Mutations in a minibinder against a DUF1987 domain-containing protein

An arginine on one of the target's helices stood out in the binding site, surrounded by two aspartates and two isoleucines of the starting binder. The target was a DUF1987 domain-containing protein from a Flavobacteriales bacterium, and the binder was a helical design of 66 residues. All structures and effects on binding were computed, and none was tested experimentally.

Target sequence: MQKLEIINTVDTPYLLLDKEGNKFEISGRSLPEDSFGFFAPIHKWLEEYVKTPNPKTEMVMHLDYFNSSSARNIVEMLFILEKINDTDNDVEVTWLYNKGDDVMKGRGEEVSSVVELPFEVRCI

Starting binder: QRRRRRKRKRRRRESLKESPLYRKLRRMIKRLIKEDEDGGGDREEEIDELIEILFALLRLLVQLSQ

The binder's second and third helices covered this arginine, Arg72, and the target's hydrophobic Val75, Phe79 and Val114, which were bordered by glutamates. Each candidate was compared with the incumbent, the best design up to that point, and its mutations were carried forward only if it took over.

(1) Binder Arg59, in helix 3, was mutated to Gln. The arginine had rested against target Gly106, Glu109 and Glu110, forming a salt bridge with Glu109. The candidate's predicted grip was no tighter or looser than before. Glutamine touched target Glu110 and Ser113, and binder Tyr22 and Phe55 made new contacts, which may have offset the lost bridge.

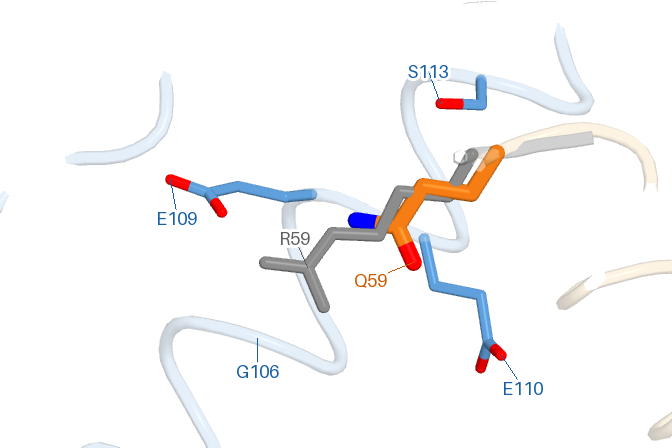
Binder Arg59 (old side chain, gray) to Gln (new, orange), with target Gly106, Glu109, Glu110 and Ser113 in blue. Throughout, dashed lines are the polar contacts of just the one model drawn; a bond that most other predictions lack is treated as absent in the text.

(2) Binder Arg59, still paired with target Glu109, was mutated to His. The computed verdict was that this stabilized binding, and the candidate became the incumbent. Histidine lay against target Glu109, Glu110 and Ser113 and hydrogen-bonded to Ser113. That bond, which neither arginine nor glutamine made, plausibly explained the gain.

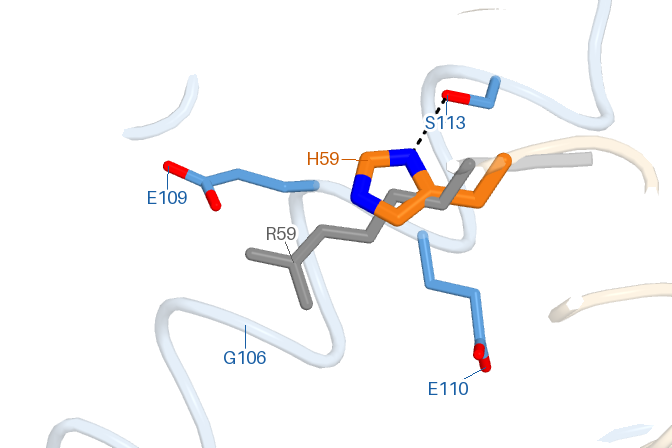
Binder Arg59 to His, with target Gly106, Glu109, Glu110 and Ser113.

(3) Binder Glu14, in helix 1 and without lasting target contact, was mutated to Leu. The modelled interface bound no differently. Leucine reached target Glu116, but a hydrophobic side chain probably gained little against a charged one.

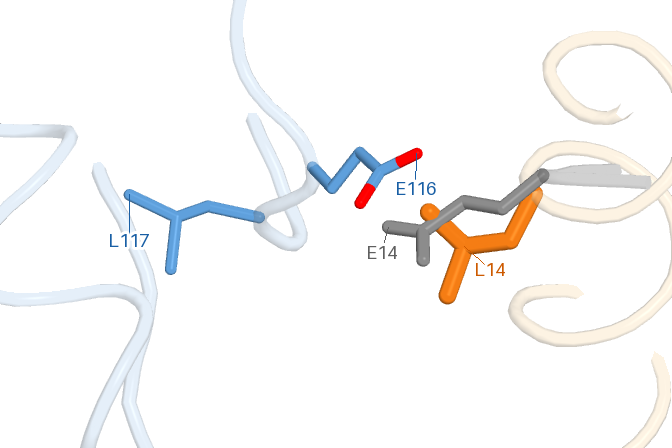
Binder Glu14 to Leu, with target Glu116 and Leu117.

(4) Binder Arg10, in helix 1, was mutated to Pro. The arginine had hydrogen-bonded to target Asn85 and touched Pro118. The swap was predicted to leave an equally good binder. Proline, which tends to disrupt helices, kept neither contact, suggesting that this stretch contributed little.

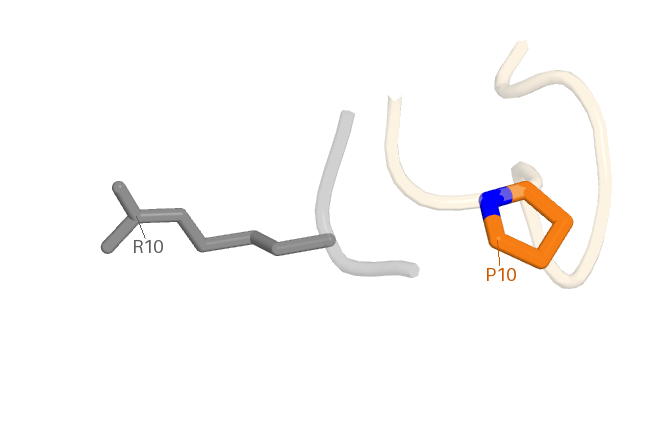
Binder Arg10 to Pro, with the old binder superimposed on the new pose.

(5) Three binder mutations came together: Arg10 to Phe, Tyr22 to Thr and Asp48 to Arg. Arg10 had contacted target Asn85 and Pro118, and Tyr22, in helix 2, had hydrogen-bonded to the backbone of target Ser113. Asp48, in helix 3, had touched target Ser68 and Ser69 and formed a salt bridge with Arg72. The prediction was greatly reduced binding. The binder could not be placed reliably, so its new contacts were unknown. Repulsion from target Arg72 and loss of the tyrosine's bond were plausible causes, but could not be separated.

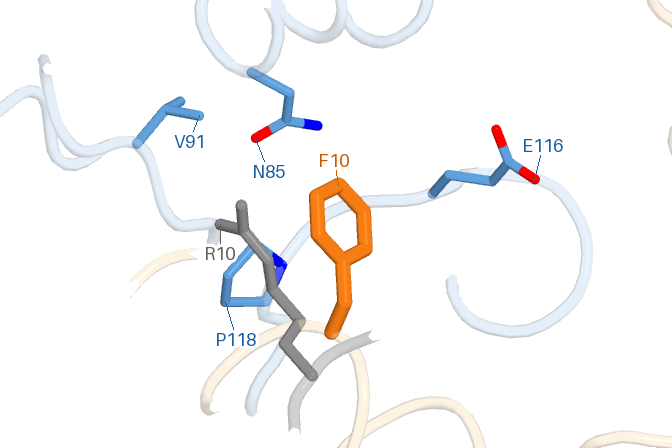
Binder Arg10 to Phe, with target Asn85, Val91, Glu116 and Pro118.

(6) Binder Asp36, in helix 2, was mutated to Ser. The aspartate had lain against target Arg72 in a salt bridge. The predicted grip was tighter than before, making this candidate the incumbent. Serine still touched Arg72, which gained a salt bridge with binder Glu44. The smaller, neutral residue may have let the arginine settle between the acids of helix 3.

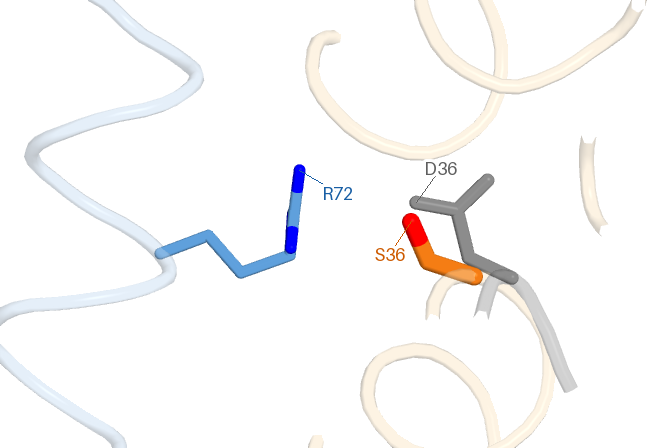
Binder Asp36 to Ser, with target Arg72.

(7) Binder Asp48, which touched target Ser68 and Ser69 and paired with Arg72, was mutated to Phe. The change was computed to destabilize binding. Phenylalanine met target Ser69 and Arg72, and the binder shifted. Arg72 lost its bridges to binder positions 44 and 48 and paired instead with binder Glu37, which also touched target Phe36. One new bridge apparently did not replace two.

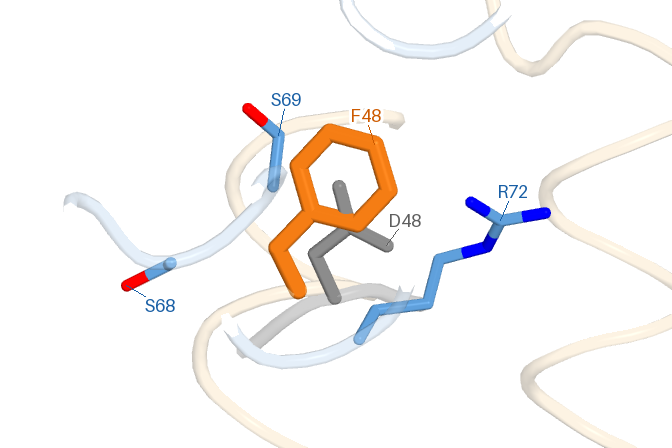
Binder Asp48 to Phe, with target Ser68, Ser69 and Arg72.

(8) Binder Arg23 was mutated to Lys, Ile51 to Asn and Val62 to Thr. Arg23, in helix 2, had formed a salt bridge with target Glu116, while Ile51 and Val62, in helix 3, had leaned on target Arg72 and Ser113, respectively. The modelled interface bound far worse. No dependable arrangement of the complex emerged. Making two hydrophobic contact residues polar may have spoiled the packing, although no single mutation could be blamed.

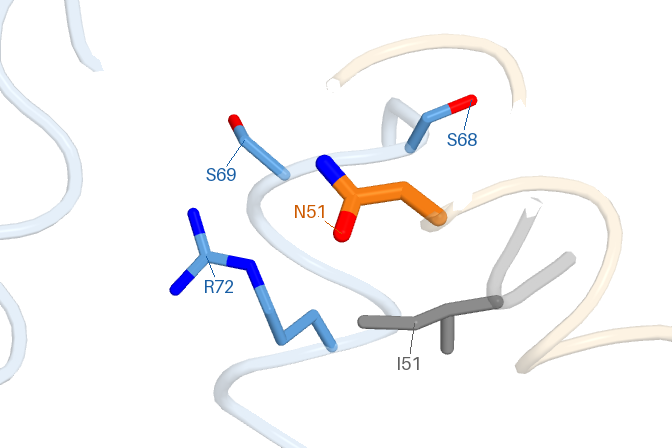
Binder Ile51 to Asn, superimposed on the earlier design's pose, with target Ser68, Ser69 and Arg72.

(9) Binder Arg3 was mutated to Asn, Phe55 to Ile and Ala56 to Lys. Arg3, in helix 1, had no regular partner. In helix 3, Phe55 had contacted target Ala71, Val75, Glu110 and Val114, and Ala56 had only grazed Glu110. The swaps were predicted to give a stronger binder, which became the incumbent. Ile55 retained only the Glu110 and Val114 contacts, while Lys56 formed a salt bridge with Glu110. This charge pair was a plausible source of the gain, though the candidate did not isolate it.

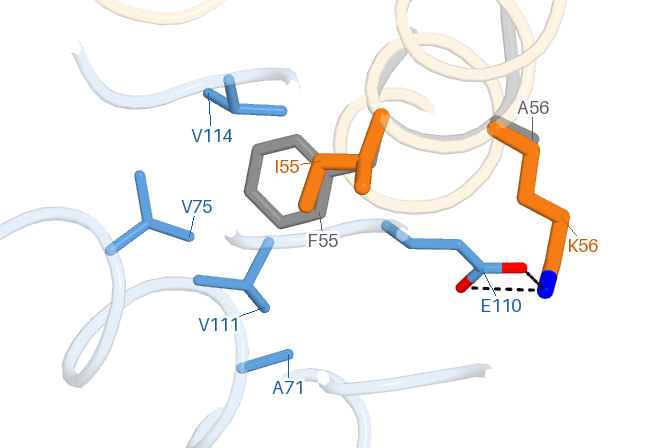
Binder Phe55 to Ile and Ala56 to Lys, with target Ala71, Val75, Glu110, Val111 and Val114.

(10) Binder Lys7, in helix 1 and without a steady partner on the target, was mutated to Val. The prediction was no effect on binding. Valine likewise stayed out of the interface, and a new contact between binder Glu52 and target Ala71 seemingly added little.

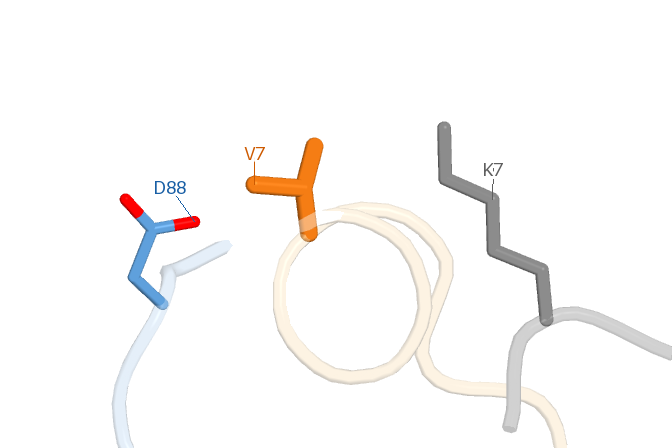
Binder Lys7 to Val, with target Asp88 and the old binder superimposed on the new pose.

(11) Binder Arg11, another helix 1 residue lacking persistent contact, was mutated to Phe. The expected grip was neither tighter nor looser. Binder Glu52 again reached target Ala71, but the ring found no partner, which probably explained the result.

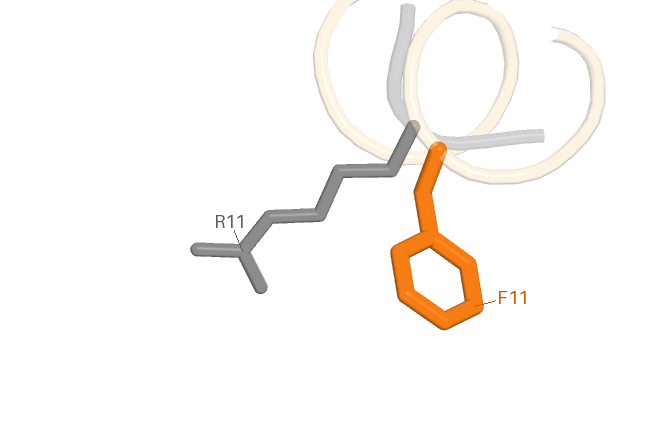
Binder Arg11 to Phe.

(12) Binder Glu45, in helix 3 but not engaged with the target, was mutated to Gln. The computed verdict was neutral. Glutamine also remained unengaged, and the contact between binder Glu52 and target Ala71 recurred. The charge at position 45 appeared dispensable.

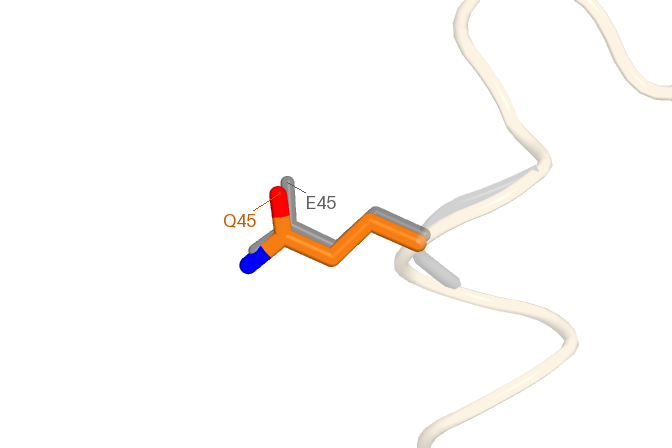
Binder Glu45 to Gln.

(13) Binder Arg4, in helix 1, was mutated to Leu, together with Arg27 to Gln and Asp38 to Val in helix 2. None had consistently touched the target. The interface was predicted to bind no differently. The replacements made no lasting contacts either, presumably because they lay outside the binding face.

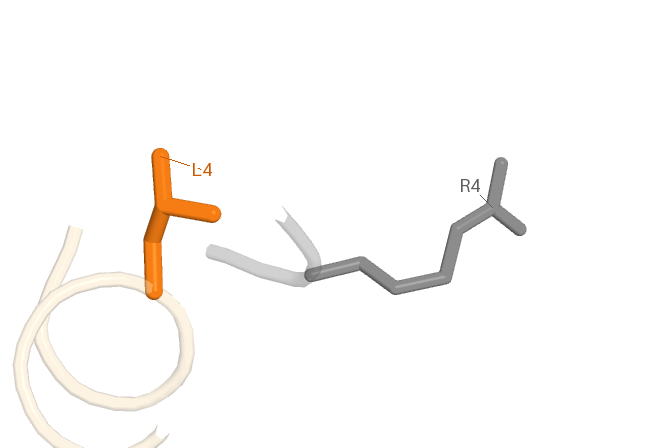
Binder Arg4 to Leu, with the old binder superimposed on the new pose.

(14) Binder Lys56, the salt-bridge partner of target Glu110, was mutated to Tyr. The swap was predicted to leave a weaker binder. Tyrosine lay against Glu110 without pairing with its charge, and a new contact between binder Arg13 and target Glu116 did not compensate. This suggested that the positive charge at position 56 mattered more than contact alone.

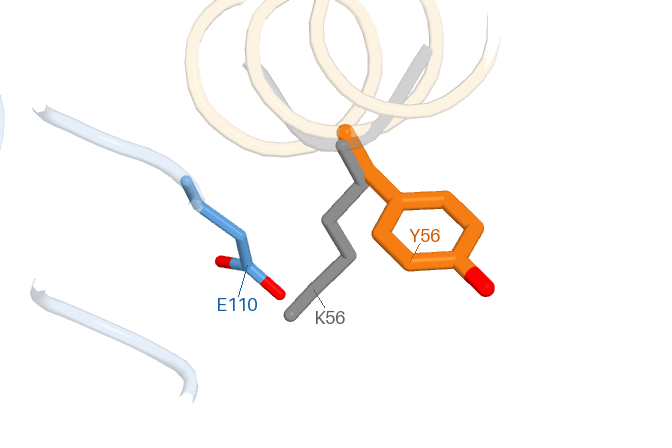
Binder Lys56 to Tyr, with target Glu110.

(15) Binder Arg10, which no longer had a stable target contact in this incumbent, was mutated to Phe. The prediction was unchanged binding. Phenylalanine found no partner either. Although the background differed, this pointed to the mutations at positions 22 and 48 as likelier causes of the loss in candidate 5.

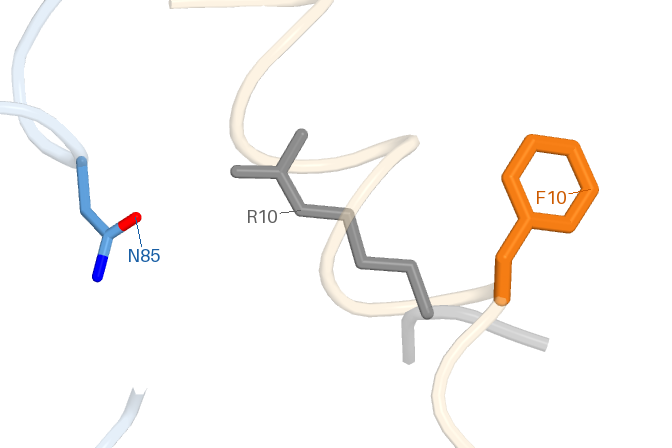
Binder Arg10 to Phe, with target Asn85.

(16) Binder Lys17, in helix 1 and just brushing target Glu116, was mutated to Arg. The modelled grip stayed about the same. Arginine hydrogen-bonded to the backbone of target Ser112 and Ser113, and the contacts did not explain why this brought no gain.

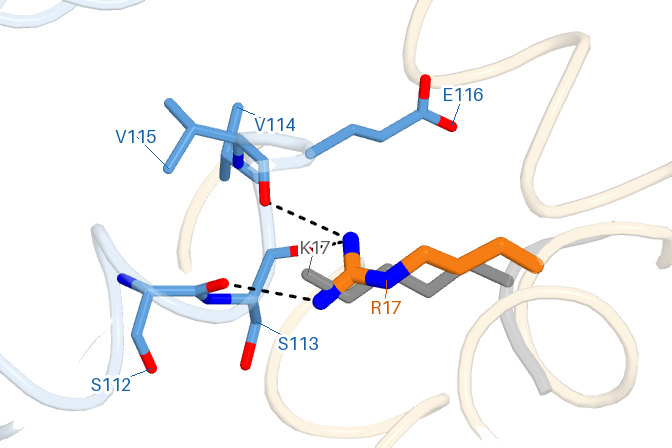
Binder Lys17 to Arg, with target Ser112 through Glu116.

The best design was candidate 9, which carried Arg3 to Asn, Asp36 to Ser, Phe55 to Ile, Ala56 to Lys and Arg59 to His. It was predicted to bind far better than the starting design, and its interface was modelled with confidence.

Final binder: QRNRRRKRKRRRRESLKESPLYRKLRRMIKRLIKESEDGGGDREEEIDELIEILIKLLHLLVQLSQ

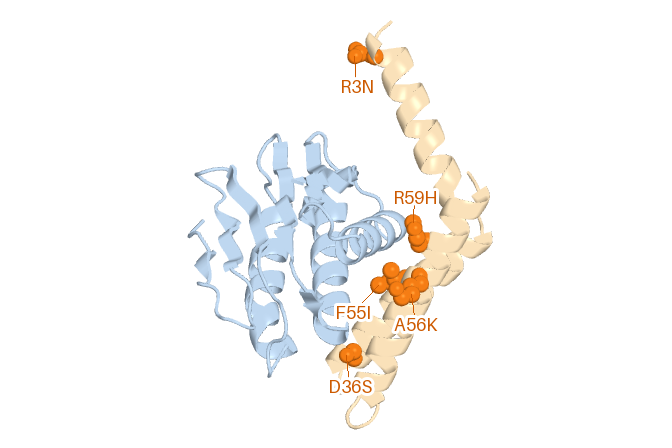
The final complex, with the target in pale blue, the binder in pale orange and the mutated side chains as orange spheres.

Overall, the predictions favored an interface carried by binder helices 2 and 3, while the single mutations in helix 1 made little difference. Hydrophobic binder residues Ile29, Ile33, Ile55 and Leu58 covered the patch around target Phe79 and Val114. Binder Arg23 and Arg26 paired with target Glu116, Arg26 also with target Glu82, and binder Glu52 with target Arg107, though none of these positions was tested alone.

The clearest predicted preferences lay at two spots. Around target Arg72, they were for an acid at binder position 48, supported by Glu44, and a small, neutral serine at 36. Along target Glu110 and Ser113, they were for a positive charge at binder position 56 and a hydrogen-bonding histidine at 59. The predictions disfavored trading the salt bridges at 48 or 56 for aromatic rings. Less certainly, since the evidence came from combined mutations, they also argued against shortening binder Tyr22 or making Ile51 and Val62 polar.